# A minibinder against a bacterial cobalamin adenosyltransferase

A methionine, flanked by a glycine and a serine in a surface loop, marked the site studied on this bacterial cobalamin adenosyltransferase. Aromatic and acidic residues lay to one side of it, and a pair of strands to the other. A 90-residue minibinder was modified against this site in successive rounds, each starting from the current lead, the best design so far. Nothing was measured in the laboratory: both structures and outcomes were computed.

Target sequence: MKTINQLSISISECESMFVRAIEEAEKQGIGISLCVVDSSGVLKYFGRMDNAPLISIDISRKKAVTAIGFGMSTGEAWHDFIKDDPILNDGVVNIKDFILLGGGSPIVHDGNVIGAIGVSGGHYKQDEECVKAALNEL

Starting binder sequence: HYERYALQLAGSIRDPEEKALFQKILAAALANPENKDELLFHLIRNYMRYRITGDADVYEEDPEWRALARTLSPEAQEALRRLIEVRRRR

Predicted structure:
């Protein structure tokens, strides 16, 4: 087999996700950056609220890249997996653009990861709520 | 608690054969309420080890996983052996 088919997120869905994330960010009183990468980890969409801190730009990208690279959300669950595992503990520190802070998630459609999202701008728990809003996950 | 992460990982697998085998093992873990959380934890952690190291034998090198895997159905144990074989060819 010389070729494959690979589902990837549409720009219209990225725009819808950003609208929902902004609504949640406004409810929380924070400004966010949101980054979406496609199913290959290539930048697909970026949006930044006027009041988002400059550091949120790169952190949102790193969260999306981490989530697509490992196929799972960033956040506290990673602590469970690495705390007593020297292979993972030593291994993750050598991964470029790796970040464990909550606010990164794969985007799943019909059992397929079609991209990943990263949000940064507030406390990482607030960033996680903005991700949930973007994904329609109450 | 780990079910969401296992579903995300399953969705990230590109190879159709690897994905189908992983999903079969995952379904068996979900159907084992006594050991579900420990089965899911080790399934996820050994996948992460595999992704970082490239070592297809990470499941066989984990004695806690080997003990837990014996609680899976015979069909799921076969799927695990086949999954390791598929990964070794990479």
């Amino acid at each position: 087999m010389k070729t494959i088919n690979q589902l990837s997120i549409s720009i219209s869905e990225c725009e819808s996700m950003f609208v929902r994330a902004i609504e949640e960010a406004e409810k929380q009183g924070i400004g966010i950056s949101l980054c979406v990468v496609d199913s290959s980890g290539v930048l697909k969409y970026f949006g930044r609220m006027d009041n988002a801190p400059l550091i949120s730009i790169d952190i949102s990208r790193k969260k999306a890249v981490t989530a697509i690279g490992f196929g799972m959300s960033t956040g506290e669950a990673w602590h469970d997996f690495i705390k007593d595992d020297p292979i993972l503990n030593d291994g993750v520190v050598n991964i470029k653009d790796f970040i464990l802070l909550g606010g990164g998630s794969p985007i799943v459609h019909d059992g397929n990861v079609i991209g990943a999202i990263g949000v940064s701008g507030g406390h990482y728990k607030q960033d996680e709520e903005c991700v949930k809003a973007a994904l329609n996950e109450l | 608690h780990y079910e969401r992460y296992a579903l995300q990982l399953a969705g990230s697998i590109r190879d159709p054969e690897e994905k189908a085998l992983f999903q079969k093992i995952l379904a068996a873990a979900l159907a084992n309420p006594e050991n579900k959380d420990e089965l899911l934890f080790h399934l996820i952690r050994n996948y992460m080890r595999y992704r970082i190291t490239g070592d297809a034998d990470v499941y066989e090198e984990d004695p806690e996983w080997r003990a837990l895997a014996r609680t899976l159905s015979p069909e799921a144990q076969e799927a695990l052996r086949r999954l390791i074989e598929v990964r070794r060819r990479r």

Substitutions and numbered positions refer throughout to the binder. Its first helix lay along the target's G71–S73 loop and reached V113, while its third helix covered the target's F70, W78, F81 and L88.

## The first helix and its surroundings

The first round combined Y to V at position 5, S to E at position 12 and F to L at position 41. These substitutions severely compromised predicted affinity. In the starting design, Y5 had rested on target M72 and A77, S12 on V113, and F41 on D80 and F81. The variant could not be placed reliably, so its contacts were unknown. Shrinking two aromatic side chains while adding a charge may have disturbed the fit.

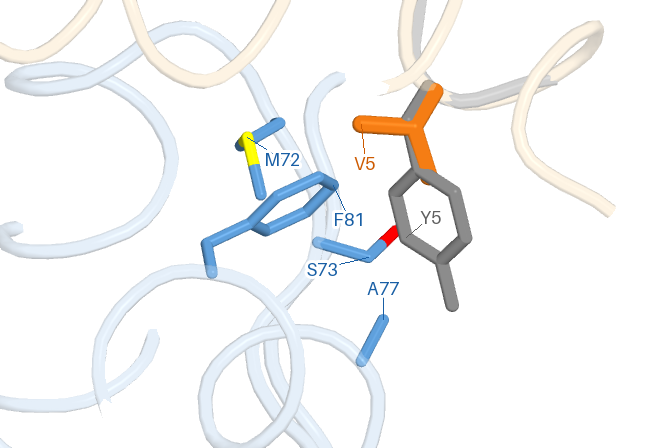
Y to V at position 5, overlaid on the earlier pose, with the old side chain gray, the new one orange and target M72, S73, A77 and F81 blue. Dashes in these pictures mark polar contacts in a single prediction; only those that persist from model to model count as bonds in the text.

The variant with R to I at position 4, Q to N at position 8 and K to R at position 19 was predicted to bind the target worse. I4 gave up the salt bridge to target E137. Q8 had touched target M72 and P106 and hydrogen-bonded to both the backbone and side chain of S73, but asparagine, one carbon shorter, reached only P106. R19 preserved the hydrogen bonds to target G111 and N112, making the first two changes the likelier causes.

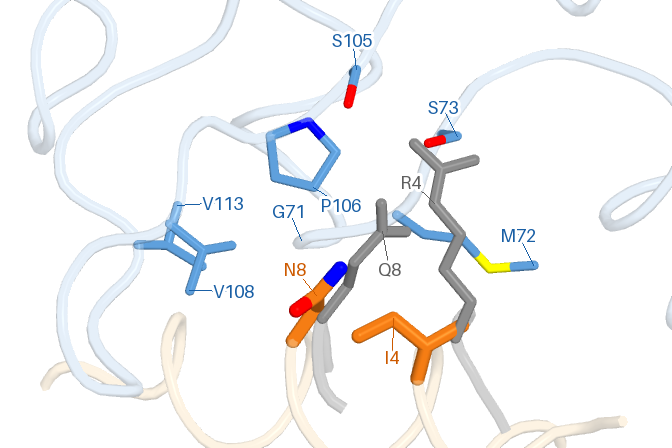
Q to N at position 8 and R to I at position 4, with target M72, S73, S105 and P106.

Carrying L to A at position 21 and Y to R at position 47, the binder formed a stronger predicted interaction. Neither new residue made steady contact, and Y47 had only grazed target F70. Nearby, binder R51 gained packing against F70 and I52 against G91, so the benefit may have been indirect. This variant became the current lead.

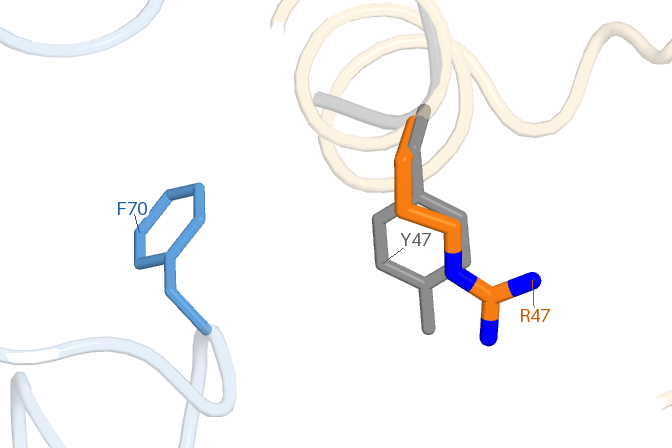
Y to R at position 47, beside target F70.

## The serine loop and the neighbouring strand

When R to E at position 4, Q to E at position 8 and R to K at position 49 were introduced, predicted binding was essentially unchanged. E4 lost the hydrogen bond that R4 made to target S73 in the current lead. E8, with the same reach as glutamine, kept its hydrogen bonds to S73 and added packing there. K49 retained the salt bridge to target D85. The substitutions were not carried forward.

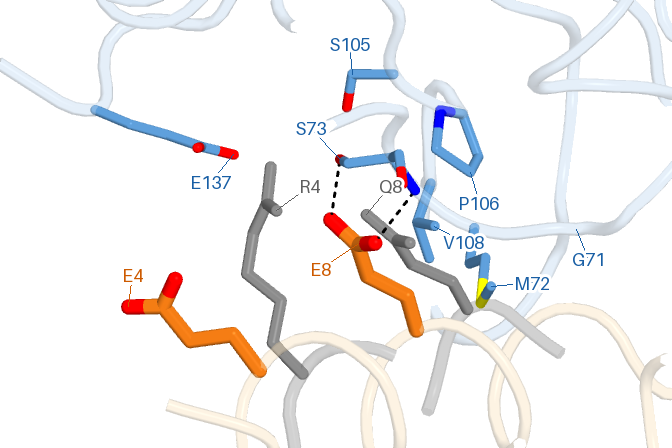
Q to E at position 8 and R to E at position 4, with target M72, S73, P106 and E137.

The variant with Q to E at position 8, G to A at position 11 and R to K at position 49 looked like a better binder in the prediction. E8 and K49 behaved as before. A11 kept the backbone hydrogen bond to target V113 and added packing against V108 and N112; alanine also favors helices more than glycine does. The advantage over the preceding variant could have come from A11, from retaining R4, or both. This design became the current lead.

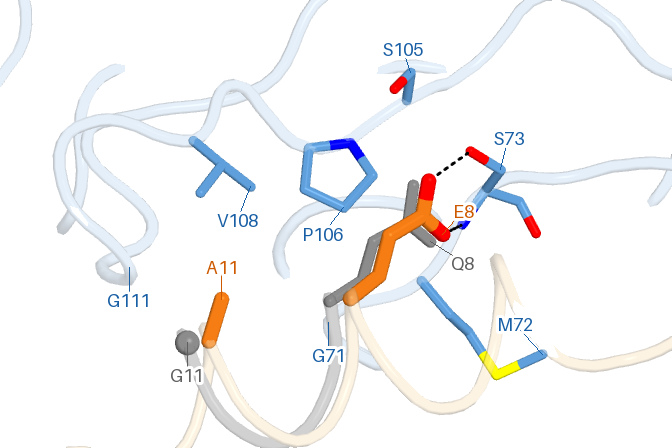
Q to E at position 8 and G to A at position 11, with target S73, P106, V108 and G111.

The next round combined Y to P at position 5, M to L at position 48 and L to V at position 80, and spared predicted affinity without raising it. P5 touched only target M72, whereas tyrosine had also reached S73 and A77. L48 matched methionine's hydrophobic contacts with target M72, W78, F81 and L88, and position 80 stayed clear of the interface. The current lead was retained.

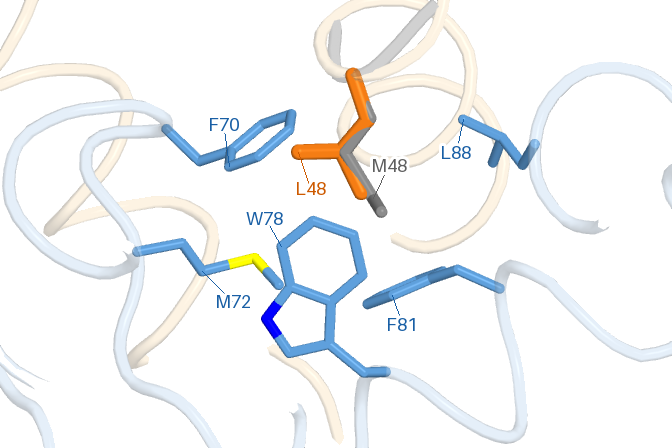
M to L at position 48, among target F70, M72, W78, F81 and L88.

The variant with A to W at position 11 and R to W at position 51 was expected to bind the target less well. W11 kept the backbone bond to target V113 and the packing on V108, but exchanged N112 for G111. W51 still hydrogen-bonded to the target's G69 backbone and touched F70, adding packing on G69. The contacts offered no clear explanation, although the bulky rings may have fitted poorly.

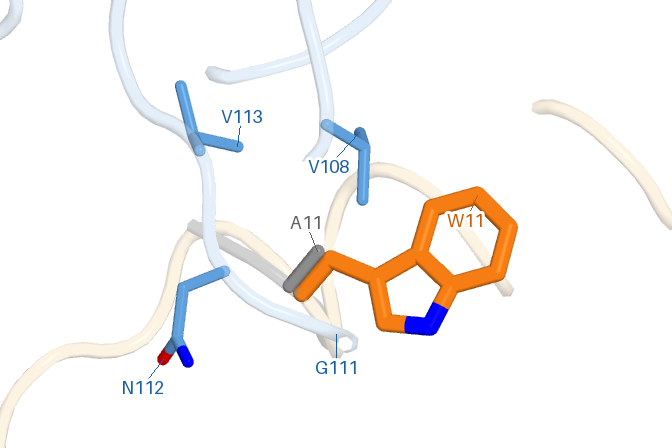
A to W at position 11, with target V108, G111, N112 and V113.

Carrying Y to N at position 2, E to V at position 8 and T to V at position 53, the binder formed a far weaker predicted interaction. N2 lost the hydrogen bond to target D80 and most contact with F81. V8 lay against target P106 and V108, but its nonpolar side chain could not hydrogen-bond to S73. The backbone bond from binder L9 to target G71 also disappeared. Position 53 only brushed target I87 with either residue, suggesting that the damage arose nearer the N-terminus.

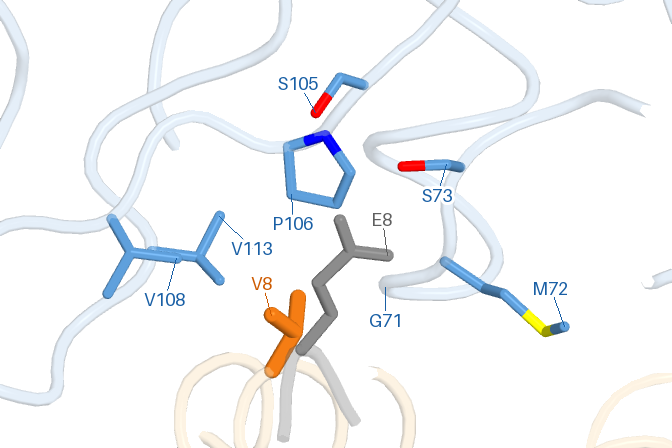
E to V at position 8, with target G71, S73, P106 and V108.

When R to Y at position 4, Y to F at position 5 and E to G at position 8 were introduced, predicted binding was greatly weakened. Y4 hydrogen-bonded to target S105 instead of S73, and F5 reproduced tyrosine's packing. G8, lacking a side chain, lost the contacts with target M72, S73 and P106 and may also have loosened the helix, making it the most plausible cause.

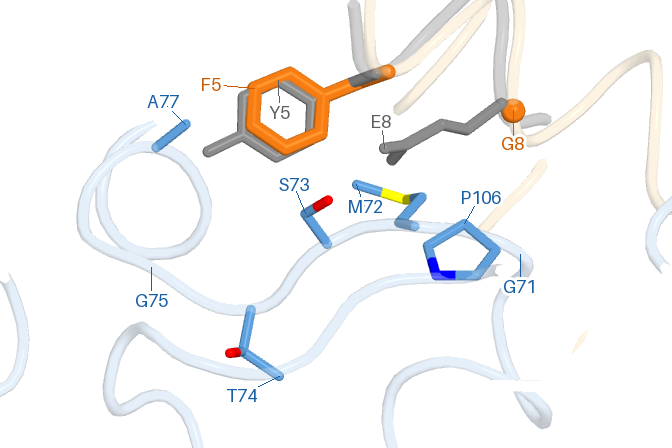
Y to F at position 5 and E to G at position 8, with target M72, S73, A77 and P106.

## The hydrophobic patch and its polar rim

The variant with Y to E at position 5, M to L at position 48 and L to V at position 80 looked like a better binder in the prediction. E5 lost tyrosine's contact with target S73 but still lay against M72 and A77, presumably through its methylene groups. L48 added target F70 to its hydrophobic partners, while V80 made no steady contact. The sixth round's variant differed only in having proline at position 5, so glutamate was preferred to proline here, though its merit over tyrosine was not isolated. This design became the current lead, in which R4 engaged target S105 and E137.

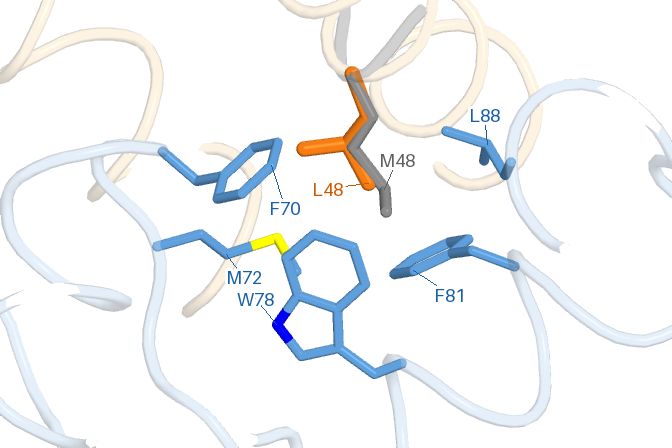
M to L at position 48, surrounded by target F70, M72, W78, F81 and L88.

Substituting R to S at position 4 and E to Y at position 8 compromised predicted affinity. S4 reached neither target S105 nor E137. Y8 hydrogen-bonded to S105 and packed against P106 and V108, but left M72 and S73, and binder L9 also lost contact with M72. The ring's new contacts apparently did not make up for these losses.

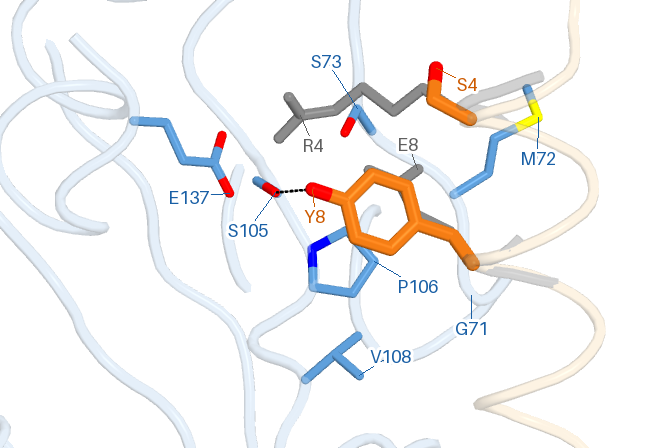
E to Y at position 8 and R to S at position 4, with target S73, S105, P106 and E137.

The variant with R to N at position 14 and R to N at position 45 was predicted to bind the target more weakly. N14 lost the hydrogen bonds to target Q6 and the S39 backbone. R45 had laid its long side chain across target F81 and L88 while forming a salt bridge with D85. N45 hydrogen-bonded to D85 and the F81 backbone, but supplied neither the charge nor the packing.

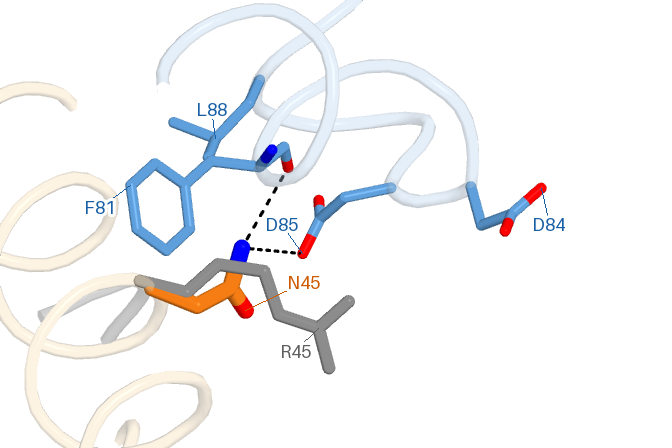
R to N at position 45, with target F81, D84, D85 and L88.

Carrying R to L at position 4, E to P at position 8 and L to F at position 48, the binder formed a far weaker predicted interaction. L4 lost the polar contacts with target S105 and E137. P8 retained only target P106 and may have distorted the helix. F48 touched target F70 and W78 but no longer M72, F81 or L88, so the larger, rigid side chain covered less of the patch than leucine had.

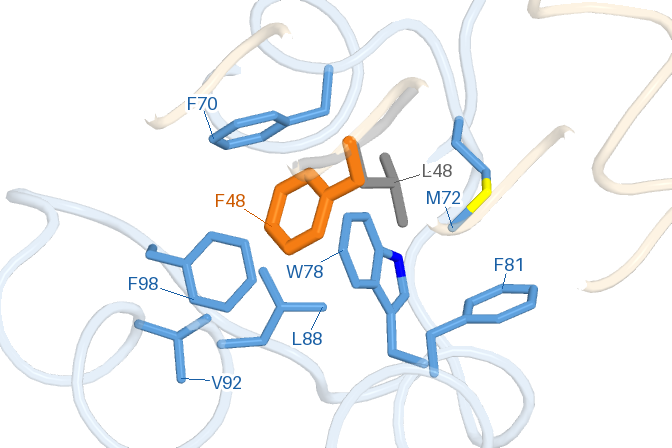
L to F at position 48, with target F70, M72, W78, F81 and L88.

## Backbone contacts and their supporting side chains

When E to P at position 5, L to V at position 9 and A to S at position 28 were introduced, predicted binding was weakened. P5 lost target A77, as did binder Y2, and R4 lost its bond to S105. V9 preserved the backbone bond to target G71 and the packing on M72, and position 28 remained outside the interface. The result agreed with the earlier preference for glutamate over proline, although valine's low helix propensity may have contributed.

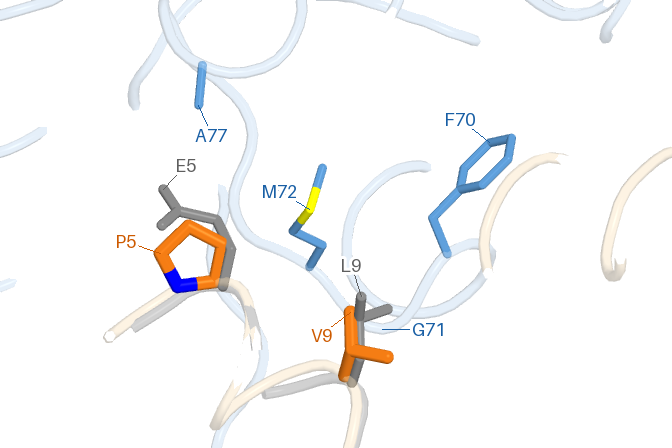
L to V at position 9 and E to P at position 5, with target F70, G71, M72 and A77.

The variant with A to S at position 11, K to I at position 19 and R to A at position 45 looked like a much worse binder in the prediction. S11 kept target V108 and the backbone bond to V113 but lost N112. I19 could not replace lysine's hydrogen bonds to target G111 and N112. A45 lost the salt bridge to target D85 and scarcely reached F81 and L88. Both flanks of the interface lost contacts, and their contributions could not be separated.

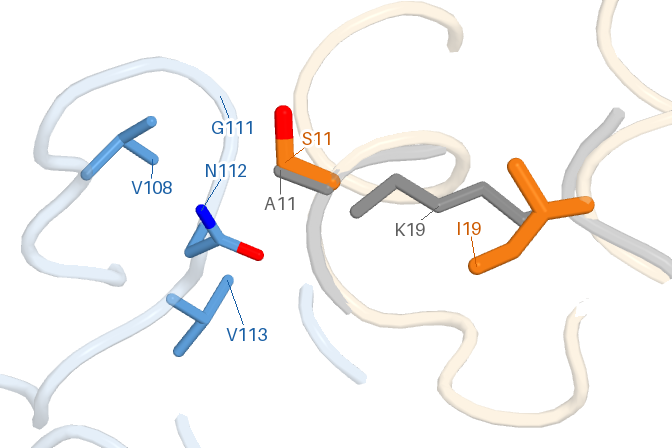
A to S at position 11 and K to I at position 19, with target V108, G111, N112 and V113.

Substituting R to I at position 4, E to A at position 8 and L to K at position 9 severely compromised predicted affinity. No reliable arrangement of the complex emerged. Isoleucine and alanine could not have supplied the former side-chain bonds to target S105, E137 and S73, and lysine introduced a charge where leucine had packed against M72.

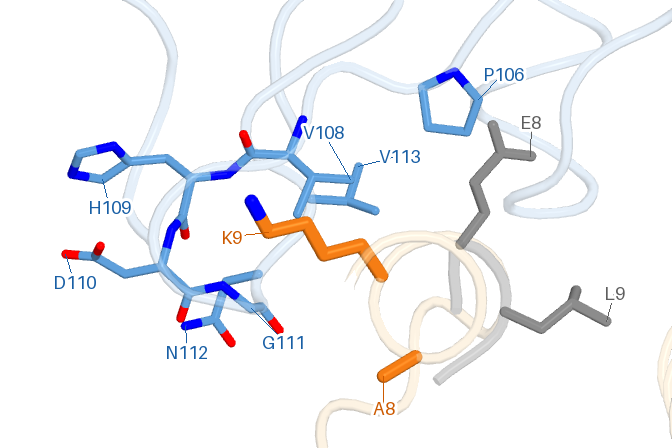
E to A at position 8 and L to K at position 9, overlaid on the earlier pose, with target P106, V108, N112 and V113.

## The interface as a whole

The best design was that of the tenth round, which had a confidently modelled interface and was predicted to bind far better than the starting design. It carried A21 and R47 from the third round, E8, A11 and K49 from the fifth, and E5, L48 and V80 from the tenth.

Final binder sequence: HYEREALELAASIRDPEEKAAFQKILAAALANPENKDELLFHLIRNRLKYRITGDADVYEEDPEWRALARTLSPEAQEAVRRLIEVRRRR

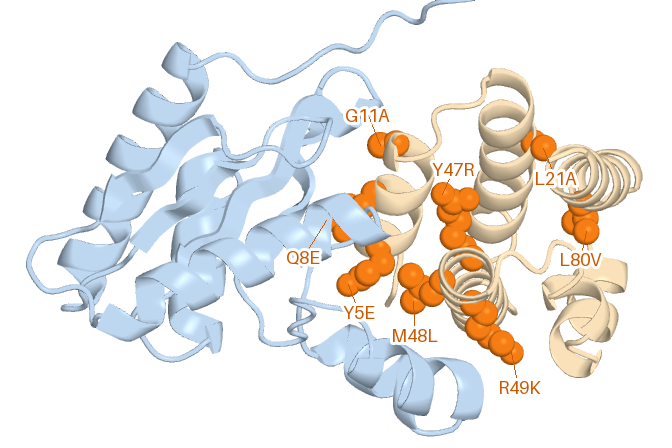
The final complex, with the target pale blue, the binder pale orange and the side chains that differ from the start shown as orange spheres.

Because substitutions always came in groups, the preferences of this target are inferences. The predictions most consistently favored glutamate or glutamine at position 8, with the length and polarity to hydrogen-bond to target S73 while packing on M72 and P106. Around it, they favored alanine at position 11 against target V108, and intact backbone bonds from positions 9 and 11 to G71 and V113. Position 5 accommodated glutamate or tyrosine against target M72 and A77.

On the hydrophobic patch, the predictions favored leucine or methionine at position 48, with aromatic residues retained at positions 2 and 41 beside target F81. At the rim, they favored long, basic side chains: R45 and K49 toward target D85, K19 toward G111 and N112, R14 toward Q6 and S39, and, less certainly, R4 toward E137. They argued against short, nonpolar or aromatic residues at position 8, proline in the first helix, bulky rings at positions 11 and 48, and shortening the basic residues around the rim.